A helical minibinder for a Bacteroidota shikimate kinase

We start with a helical minibinder of 80 residues, set against shikimate kinase from Bacteroidota, an enzyme of the pathway that supplies aromatic amino acids.

The target sequence is: MRYFLIGFMGCGKSTIGKKLAKKIGYSFIDLDRYIESKLYKTILEIFNEKGEAEFRLIETKYLKEVSLFEDIVISTGGGTPCFFENLDLMKSSGKVIYLHLEHQALVNRLLNSKRYDRPLLEKLNRDDLDIFVSNKMSEREAFYEQAHIKISALSIDIDELATKIL

The starting binder is: QDDFLEFLLDYLDDHDRDDERFKRDIVEFFRRQAGLSDAEAQEMLSADDEAFEQAAEKFIAAMMRGDRGEVRRRRRKKRR

Folding the sequences together gives this model.
Amino acid sequence: MRYFLIGFMGCGKSTIGKKLAKKIGYSFIDLDRYIESKLYKTILEIFNEKGEAEFRLIETKYLKEVSLFEDIVISTGGGTPCFFENLDLMKSSGKVIYLHLEHQALVNRLLNSKRYDRPLLEKLNRDDLDIFVSNKMSEREAFYEQAHIKISALSIDIDELATKIL
Amino acid sequence: QDDFLEFLLDYLDDHDRDDERFKRDIVEFFRRQAGLSDAEAQEMLSADDEAFEQAAEKFIAAMMRGDRGEVRRRRRKKRR
């Protein structure tokens, strides 16, 4: 079986995906890390060199590749479901799980992230980030809502999630 | 390139600042997407972490306000 995690940035796709995979005895892939490992470049480097349109073609190519793996949990980028036939591919090859947070909760997670000693995201203006996240969520929500399973990422219980997908 | 700021924010969410590659990738993004000059880029690359992050924050804030993409599209609408 294959499980795809979708949702906006800051919803915890890779963190929750790793925990879920461990709980159910599956492998885990972060699609962005997979692309970076194949091209020996960061996502930002690829984007800077090739632009968004070419990045989205690369993303679809590697999504197709990882969609052939078995017993795997795959975390995707925030934009992945919104391009080409990516969402349909994920839904036909496995189960799609939407990790949902309200835009204010997403902003809170982005501003309060402790991923770095001095995380650049924490220094951003809250009101500006709120508007940006709200606009992006409104563009993408129609894709995310097409998932097979929608769960709140606010207080997720991995044991409950594992029970729901069995 | 309408979603270019999101790519930077995703990058900042997923990567740490342990090496020169972190600063270089961010500065190159600003050069290509936000009009950062070669002189400004060199100043940012040679800055300490605090000074780098302060400068980067100002560029990101300007980009979130739409000073580059949204301003350009609004100018076209105003001309009509």
């Amino acid at each position: 079986m294959r499980y795809f995690l979708i949702g906006f940035m800051g919803c915890g796709k890779s963190t929750i995906g790793k925990k879920l995979a461990k709980k159910i005895g599956y492998s885990f892939i972060d699609l962005d890390r997979y692309i970076e490992s194949k091209l020996y470049k960061t996502i930002l480097e690829i984007f800077n060199e090739k632009g968004e349109a070419e990045f989205r073609l690369i993303e679809t190519k590697y999504l197709k590749e990882v969609s052939l793996f078995e017993d795997i949990v795959i975390s995707t980028g925030g934009g992945t479901p919104c391009f080409f036939e990516n969402l349909d591919l994920m839904k036909s090859s496995g189960k799609v799980i939407y990790l949902h947070l309200e835009h204010q909760a997403l902003v809170n997670r982005l501003l309060n992230s402790k991923r770095y000693d001095r995380p650049l995201l924490e220094k951003l203006n809250r009101d500006d980030l709120d508007i940006f996240v709200s606009n992006k969520m409104s563009e993408r929500e129609a894709f995310y809502e097409q998932a097979h399973i929608k769960i709140s990422a606010l207080s997720i219980d991995i044991d409950e999630l594992a029970t729901k997908i069995l | 390139q309408d979603d270019f700021l999101e790519f930077l924010l995703d990058y900042l969410d997923d990567h740490d600042r342990d090496d020169e590659r972190f600063k270089r990738d961010i500065v190159e993004f600003f050069r290509r997407q936000a009009g950062l000059s070669d002189a400004e880029a060199q100043e940012m690359l040679s800055a300490d972490d605090e000074a780098f992050e302060q400068a980067a924050e100002k560029f990101i804030a300007a980009m979130m306000r739409g000073d580059r993409g949204e301003v350009r599209r609004r100018r076209r609408k105003k001309r009509r």

The binder rests on its first, second and fourth helices. In the first, Phe7 sits among the target's Ile43, Phe47, Glu52, Phe55 and Arg56, while Leu5 and Leu9 meet the target's Phe132. The second helix runs along target residues Thr42 to Asn48, and the fourth covers the stretch from Leu120 to Phe132.

All structures and binding changes here come from computer prediction, with nothing measured in the lab. Each step makes substitutions in the best binder so far, which we call the baseline, and is compared with it.

Step 1. Leu5Tyr, Gln33Leu and Glu50Gln together come out behind in the prediction. In the baseline, Leu5 lies against the target's Phe132, Gln33 against its Phe47, and Glu50 forms a salt bridge with its Lys123. The variant has no reliable pose, so its contacts are unknown. Tyrosine may crowd Phe132, and glutamine lacks the charge for a salt bridge, but we cannot separate these effects.

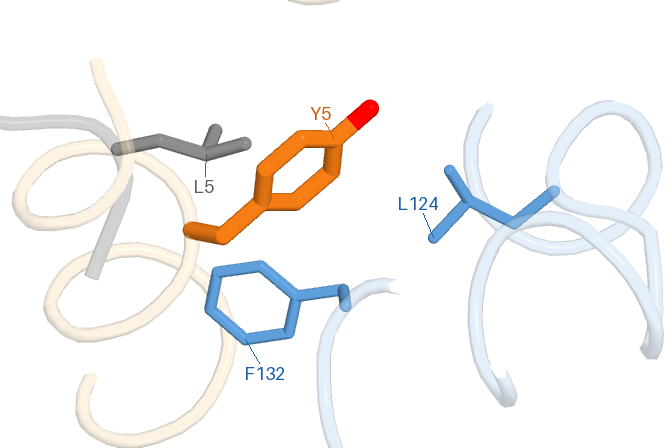
Leu5Tyr near the target's Leu124 and Phe132, with the old side chain in gray, the new one in orange and target residues in blue. Only one of the repeated predictions is pictured each time, with dashes for its possible hydrogen bonds; the text counts only contacts that most of the models share.

Step 2. With Gln1Asn, Phe7Leu, Tyr11Leu and Arg17Lys, predicted binding is weaker. Gln1 and Arg17 only graze the target, whereas Phe7 fills the site around the target's Phe47 and Phe55, and Tyr11 covers its Thr42 and Leu44. The model cannot place the variant with confidence. Trading both rings for smaller leucines plausibly leaves those surfaces poorly covered.

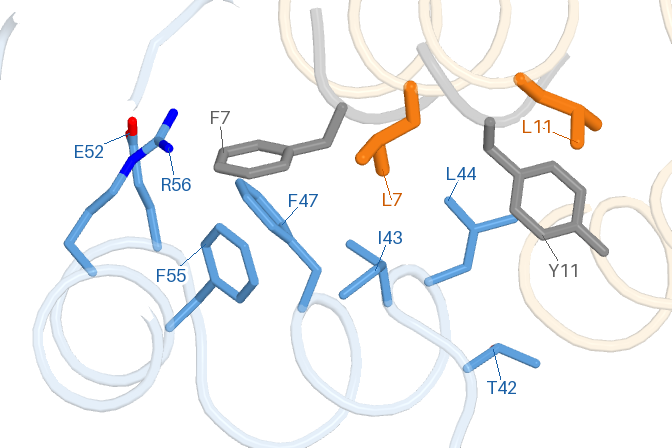
Phe7Leu and Tyr11Leu with the target's Thr42, Ile43, Leu44, Phe47 and Phe55.

Step 3. Arg17Glu, on its own, underperforms in silico. This loop arginine only brushes the target's Asp117 and Pro119, yet reversing its charge leaves the pose uncertain. Repulsion from Asp117 is one possibility, though so faint a contact explains little.

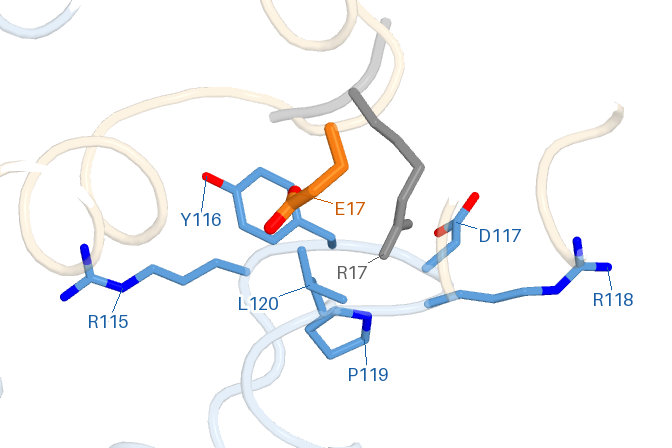
Arg17Glu, laid onto the baseline pose, beside the target's loop from Arg115 to Leu120.

Step 4. Leu9Tyr, Tyr11Phe and Leu12Lys are predicted to bind far worse, and no dependable pose emerges. In the baseline, Leu9 nestles against the target's Met9 and Phe132. Leu12 touches the target's Leu120 and makes a backbone hydrogen bond to its Tyr116. A bulky ring and a charge may both suit these greasy surroundings poorly, while position 11 also loses its hydroxyl near the target's Thr42.

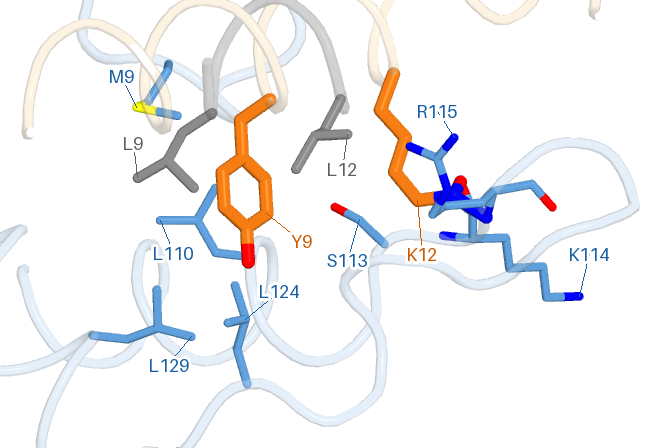
Leu9Tyr and Leu12Lys among the target's Met9, Leu110, Arg115, Leu124 and Leu129.

Step 5. The combination of Leu5Arg, Asp13Tyr, Arg17Gln and Ala56Val is inferior by the score. It puts a charge where Leu5 meets the target's Phe132, a ring where Asp13 makes a backbone hydrogen bond to its Arg115, and extra bulk where Ala56 touches its Leu120. Position 17 loses its charge too. Without a trustworthy pose, any of these could be responsible.

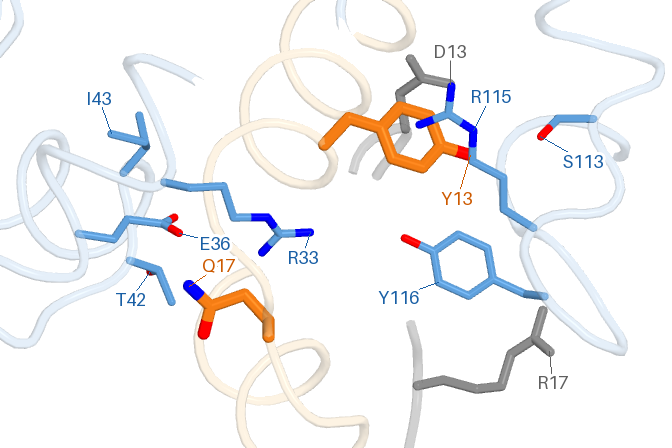
Asp13Tyr and Arg17Gln, overlaid on the baseline pose, with the target's Arg33, Glu36, Arg115 and Tyr116.

Step 6. Leu8Met, Asp13Asn and Arg17Lys give weaker predicted binding, again with no settled pose. These substitutions look mild: Leu8 hardly reaches the target's Leu44, lysine keeps the charge at 17, and the bond from Asp13 to the target's Arg115 involves backbone. Losing an acid near that arginine might matter, but the contacts offer no clear explanation.

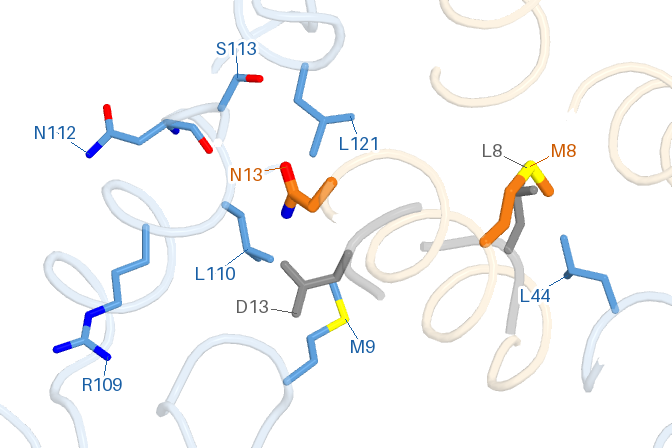
Asp13Asn and Leu8Met with the target's Met9, Leu44, Leu110, Ser113 and Leu121.

Step 7. Glu6Gln, Arg17Ala, Phe22Tyr and Glu50Lys come out behind in the prediction. Arg17 and Phe22 are peripheral, but Glu6 rests on the target's Met9 and pairs with its Arg140, and Glu50 pairs with its Lys123. The variant's placement is uncertain. Neutralizing one acid and reversing the other probably spoils the match with these basic residues.

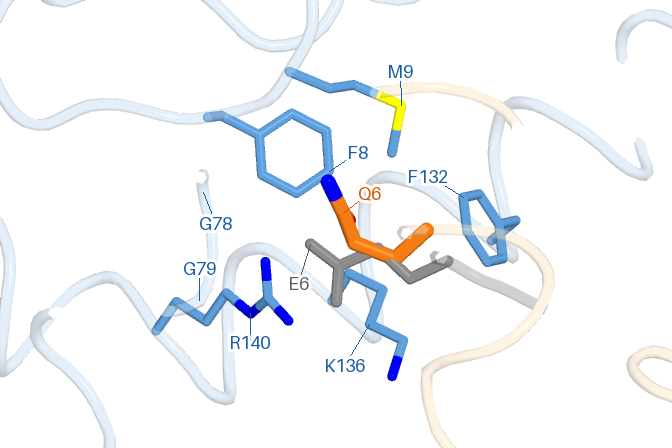
Glu6Gln near the target's Met9, Phe132, Lys136 and Arg140.

Step 8. With Leu5Lys, Glu6Gln, Leu9Val and Glu50Asp, predicted binding is much weaker, and the model finds no convincing pose. Both leucines that meet the target's Phe132 are replaced, one by a charged residue and one by a shorter one. The acid facing the target's Arg140 disappears, and the one facing its Lys123 shortens. The damage may well be cumulative.

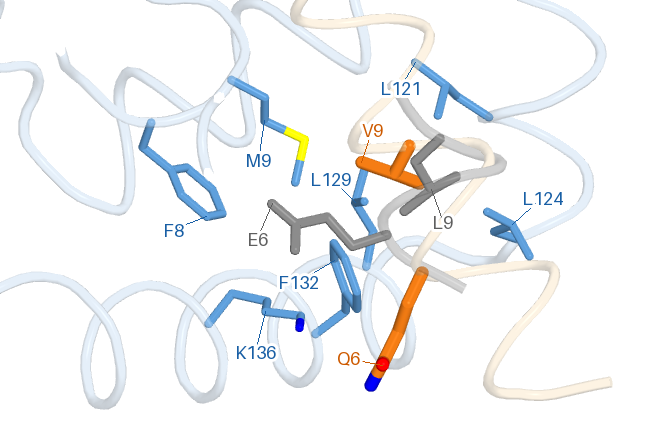
Glu6Gln and Leu9Val with the target's Met9, Leu121, Phe132 and Lys136.

Step 9. Asp13Glu alone is about level with the baseline in the prediction. The longer acid keeps the backbone hydrogen bond to the target's Arg115 and now reaches its Leu121. Meanwhile, the binder's Asp14 loses its salt bridge to Arg115, and Phe29 and Gln33 come away from the target's Phe47. Gains and losses seem to cancel, and we keep the starting design.

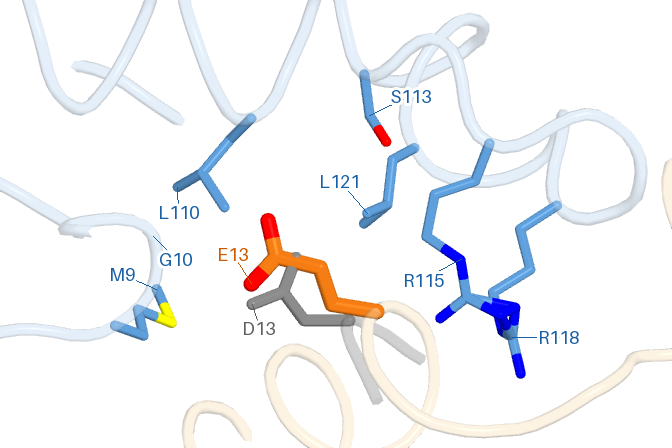
Asp13Glu beside the target's Arg115, Arg118 and Leu121.

Step 10. Gln1Tyr, Arg17Ser and Ala61Lys underperform in silico, with no reliable pose. All the original residues sit at the fringe: Gln1 near the target's Phe47 and Glu52, Arg17 near its Asp117, and Ala61 near its Asp128. Lysine might seem a natural partner for that last acid, and the old contacts do not account for the decline.

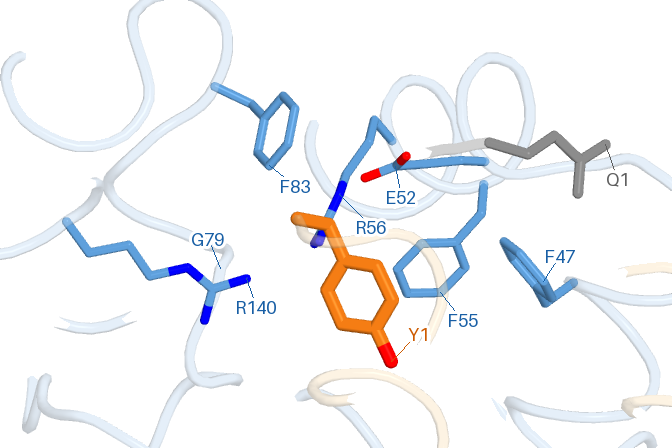
Gln1Tyr, superimposed on the baseline pose, near the target's Phe47, Glu52, Phe55 and Arg56.

Step 11. Leu12Ile, Asp13Glu, Asp14Asn and Ala61Asn together are predicted to bind better. Ile12 loses the backbone bond to the target's Tyr116 but touches its Leu121 as well as Leu120. Glu13 keeps the backbone bond to the target's Arg115, while Asn14 gives up the salt bridge there. Asn61, where alanine made almost no contact, lies on the target's Leu124 and hydrogen bonds to the backbone of its Asn125.

Elsewhere, the binder's Gln33 leaves the target's Phe47, Glu53 loses its salt bridge to Lys123, and Asp10 nears the like-charged Asp32. The added grip along the target's loop may outweigh these costs. Since Asp13Glu alone was neutral, its companions probably contribute, though none is isolated. All four pass into the new baseline.

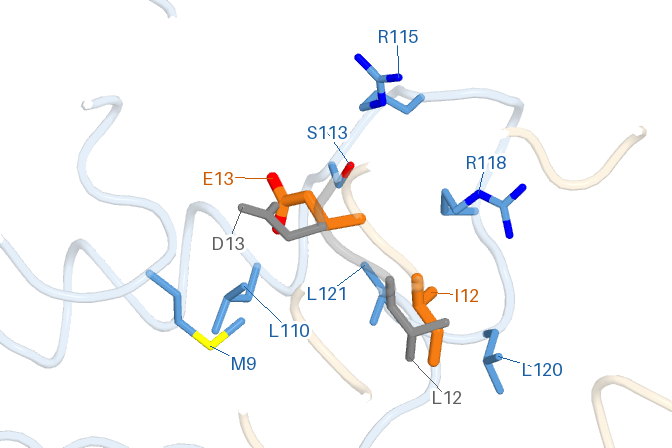
Asp13Glu and Leu12Ile with the target's Arg115, Arg118, Leu120 and Leu121.

Step 12. Phe4Lys outperforms that baseline in silico. Like the ring before it, lysine lies against the target's Phe47, presumably through its hydrocarbon stem. The binder's Gln33 regains Phe47, and Glu53 regains its salt bridge with the target's Lys123. The benefit may lie in this resettling, as the local contact hardly explains it. We carry Lys4 forward.

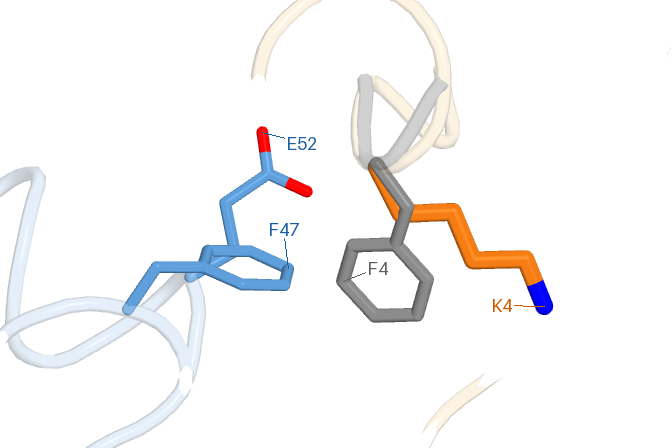
Phe4Lys beside the target's Phe47 and Glu52.

Step 13. Lys4Leu, Leu9His, Glu13Arg and His15Arg come out far behind in the prediction. In the baseline, Lys4 touches the target's Phe47, Leu9 its Met9 and Phe132, and Glu13 its Leu121, while His15 hydrogen bonds to its Glu36. The variant cannot be placed reliably. A polar ring in Leu9's hydrophobic seat is one suspect, and a new positive charge near the target's Arg115 is another.

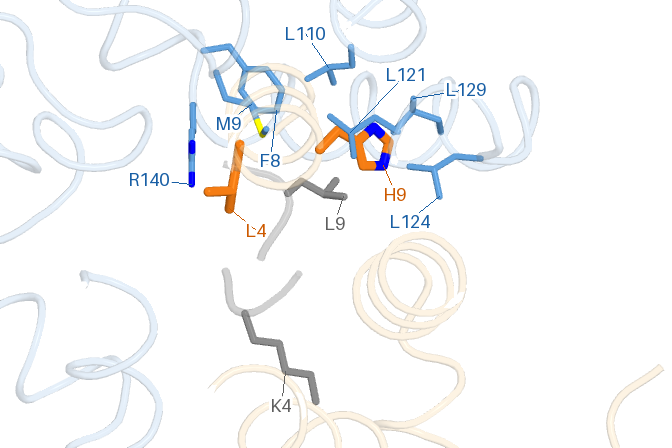
Leu9His and Lys4Leu, laid over the baseline pose, with the target's Met9, Leu121, Leu124 and Leu129.

Step 14. Leu8Trp, Leu9Met, Ile26Phe and Arg79Phe are far inferior by the score. Here the binder shifts on the target. Positions 8 and 26 previously only skimmed the target's Leu44; now Trp8 presses on it and Phe26 meets Leu120. The binder's Met9 keeps the target's Met9 but loses Phe132, and position 79 has no steady contact either way.

New contacts form with the target's Tyr116 and Arg118, but Ile12 leaves Leu120, and the binder's second helix loses polar links to Thr42 and Glu45. The larger rings may be levering the binder out of position.

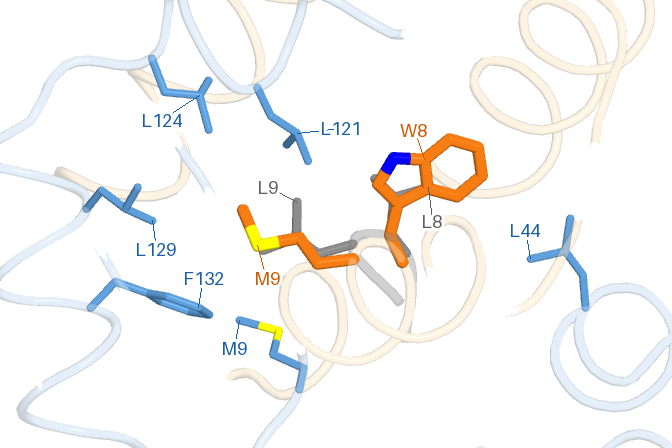
Leu9Met and Leu8Trp with the target's Met9, Leu44, Leu121 and Phe132.

Step 15. With Gln1Ser, Lys4Trp and Asp25Val, predicted binding is much stronger. Ser1 stays at the margin. Trp4 keeps the contact with the target's Phe47 and also reaches its Phe132, spanning both sides of the site. Val25 gives up aspartate's hydrogen bond to the target's Thr42, but still lies on Leu44 and Glu45, keeps the backbone bond to Asn48, and no longer sets a negative charge beside Glu45.

The binder's Leu9 moves from Phe132 to Leu121. Its Asp10 gains a salt bridge to the target's Arg33, though close to the acidic Glu36, and its Arg24 loses one to Glu45. Broader aromatic packing and relief of repulsion are both plausible causes, and we cannot divide the credit. All three substitutions are kept.

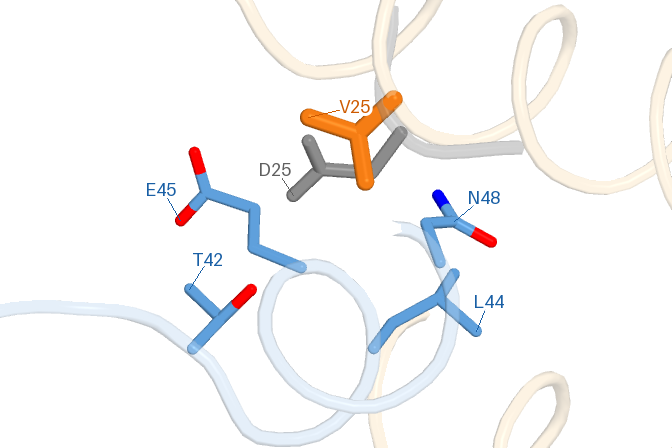
Asp25Val against the target's Thr42, Leu44, Glu45 and Asn48.

That gives us the best design overall, predicted to bind far better than the start and with a confidently modelled interface. It carries Gln1Ser, Phe4Trp, Leu12Ile, Asp13Glu, Asp14Asn, Asp25Val and Ala61Asn.

Its sequence is: SDDWLEFLLDYIENHDRDDERFKRVIVEFFRRQAGLSDAEAQEMLSADDEAFEQAAEKFINAMMRGDRGEVRRRRRKKRR

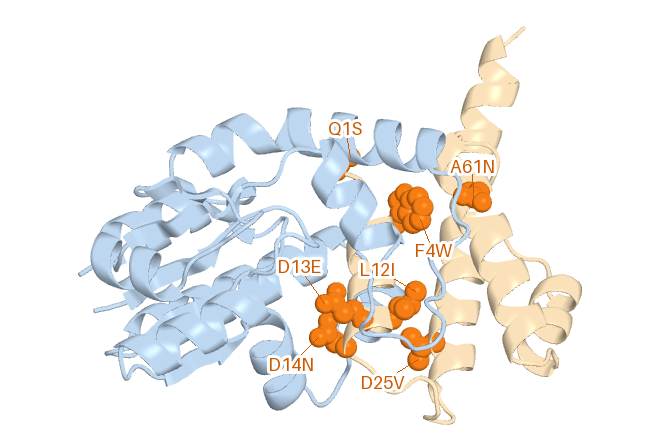
The whole final complex, with the target in pale blue, the binder in pale orange and side chains that differ from the start as orange spheres.

So what does this target want? The predictions favor a hydrophobic face on the binder's first helix: tryptophan at 4 spanning the target's Phe47 and Phe132, leucines at 5 and 9, aromatic rings at 7 and 11, and an aliphatic residue at 12 against the target's Leu120. Around that face, they favor acids at 3 and 6 toward the target's Lys136 and Arg140, and a small, uncharged residue at 25 beside its Glu45. On the fourth helix, the favored design has Asn61 reaching the target's backbone, Met64 on its Phe132 and Arg65 paired with its Asp128.

The predictions disfavor an acid at 17, and designs that put charge at 5, shrink the rings at 7 and 11, or add bulk at 8 and 26. Every design that replaces Leu9 comes out far behind. Apart from Arg17Glu, these warnings rest on grouped substitutions, so the role of each position remains an inference.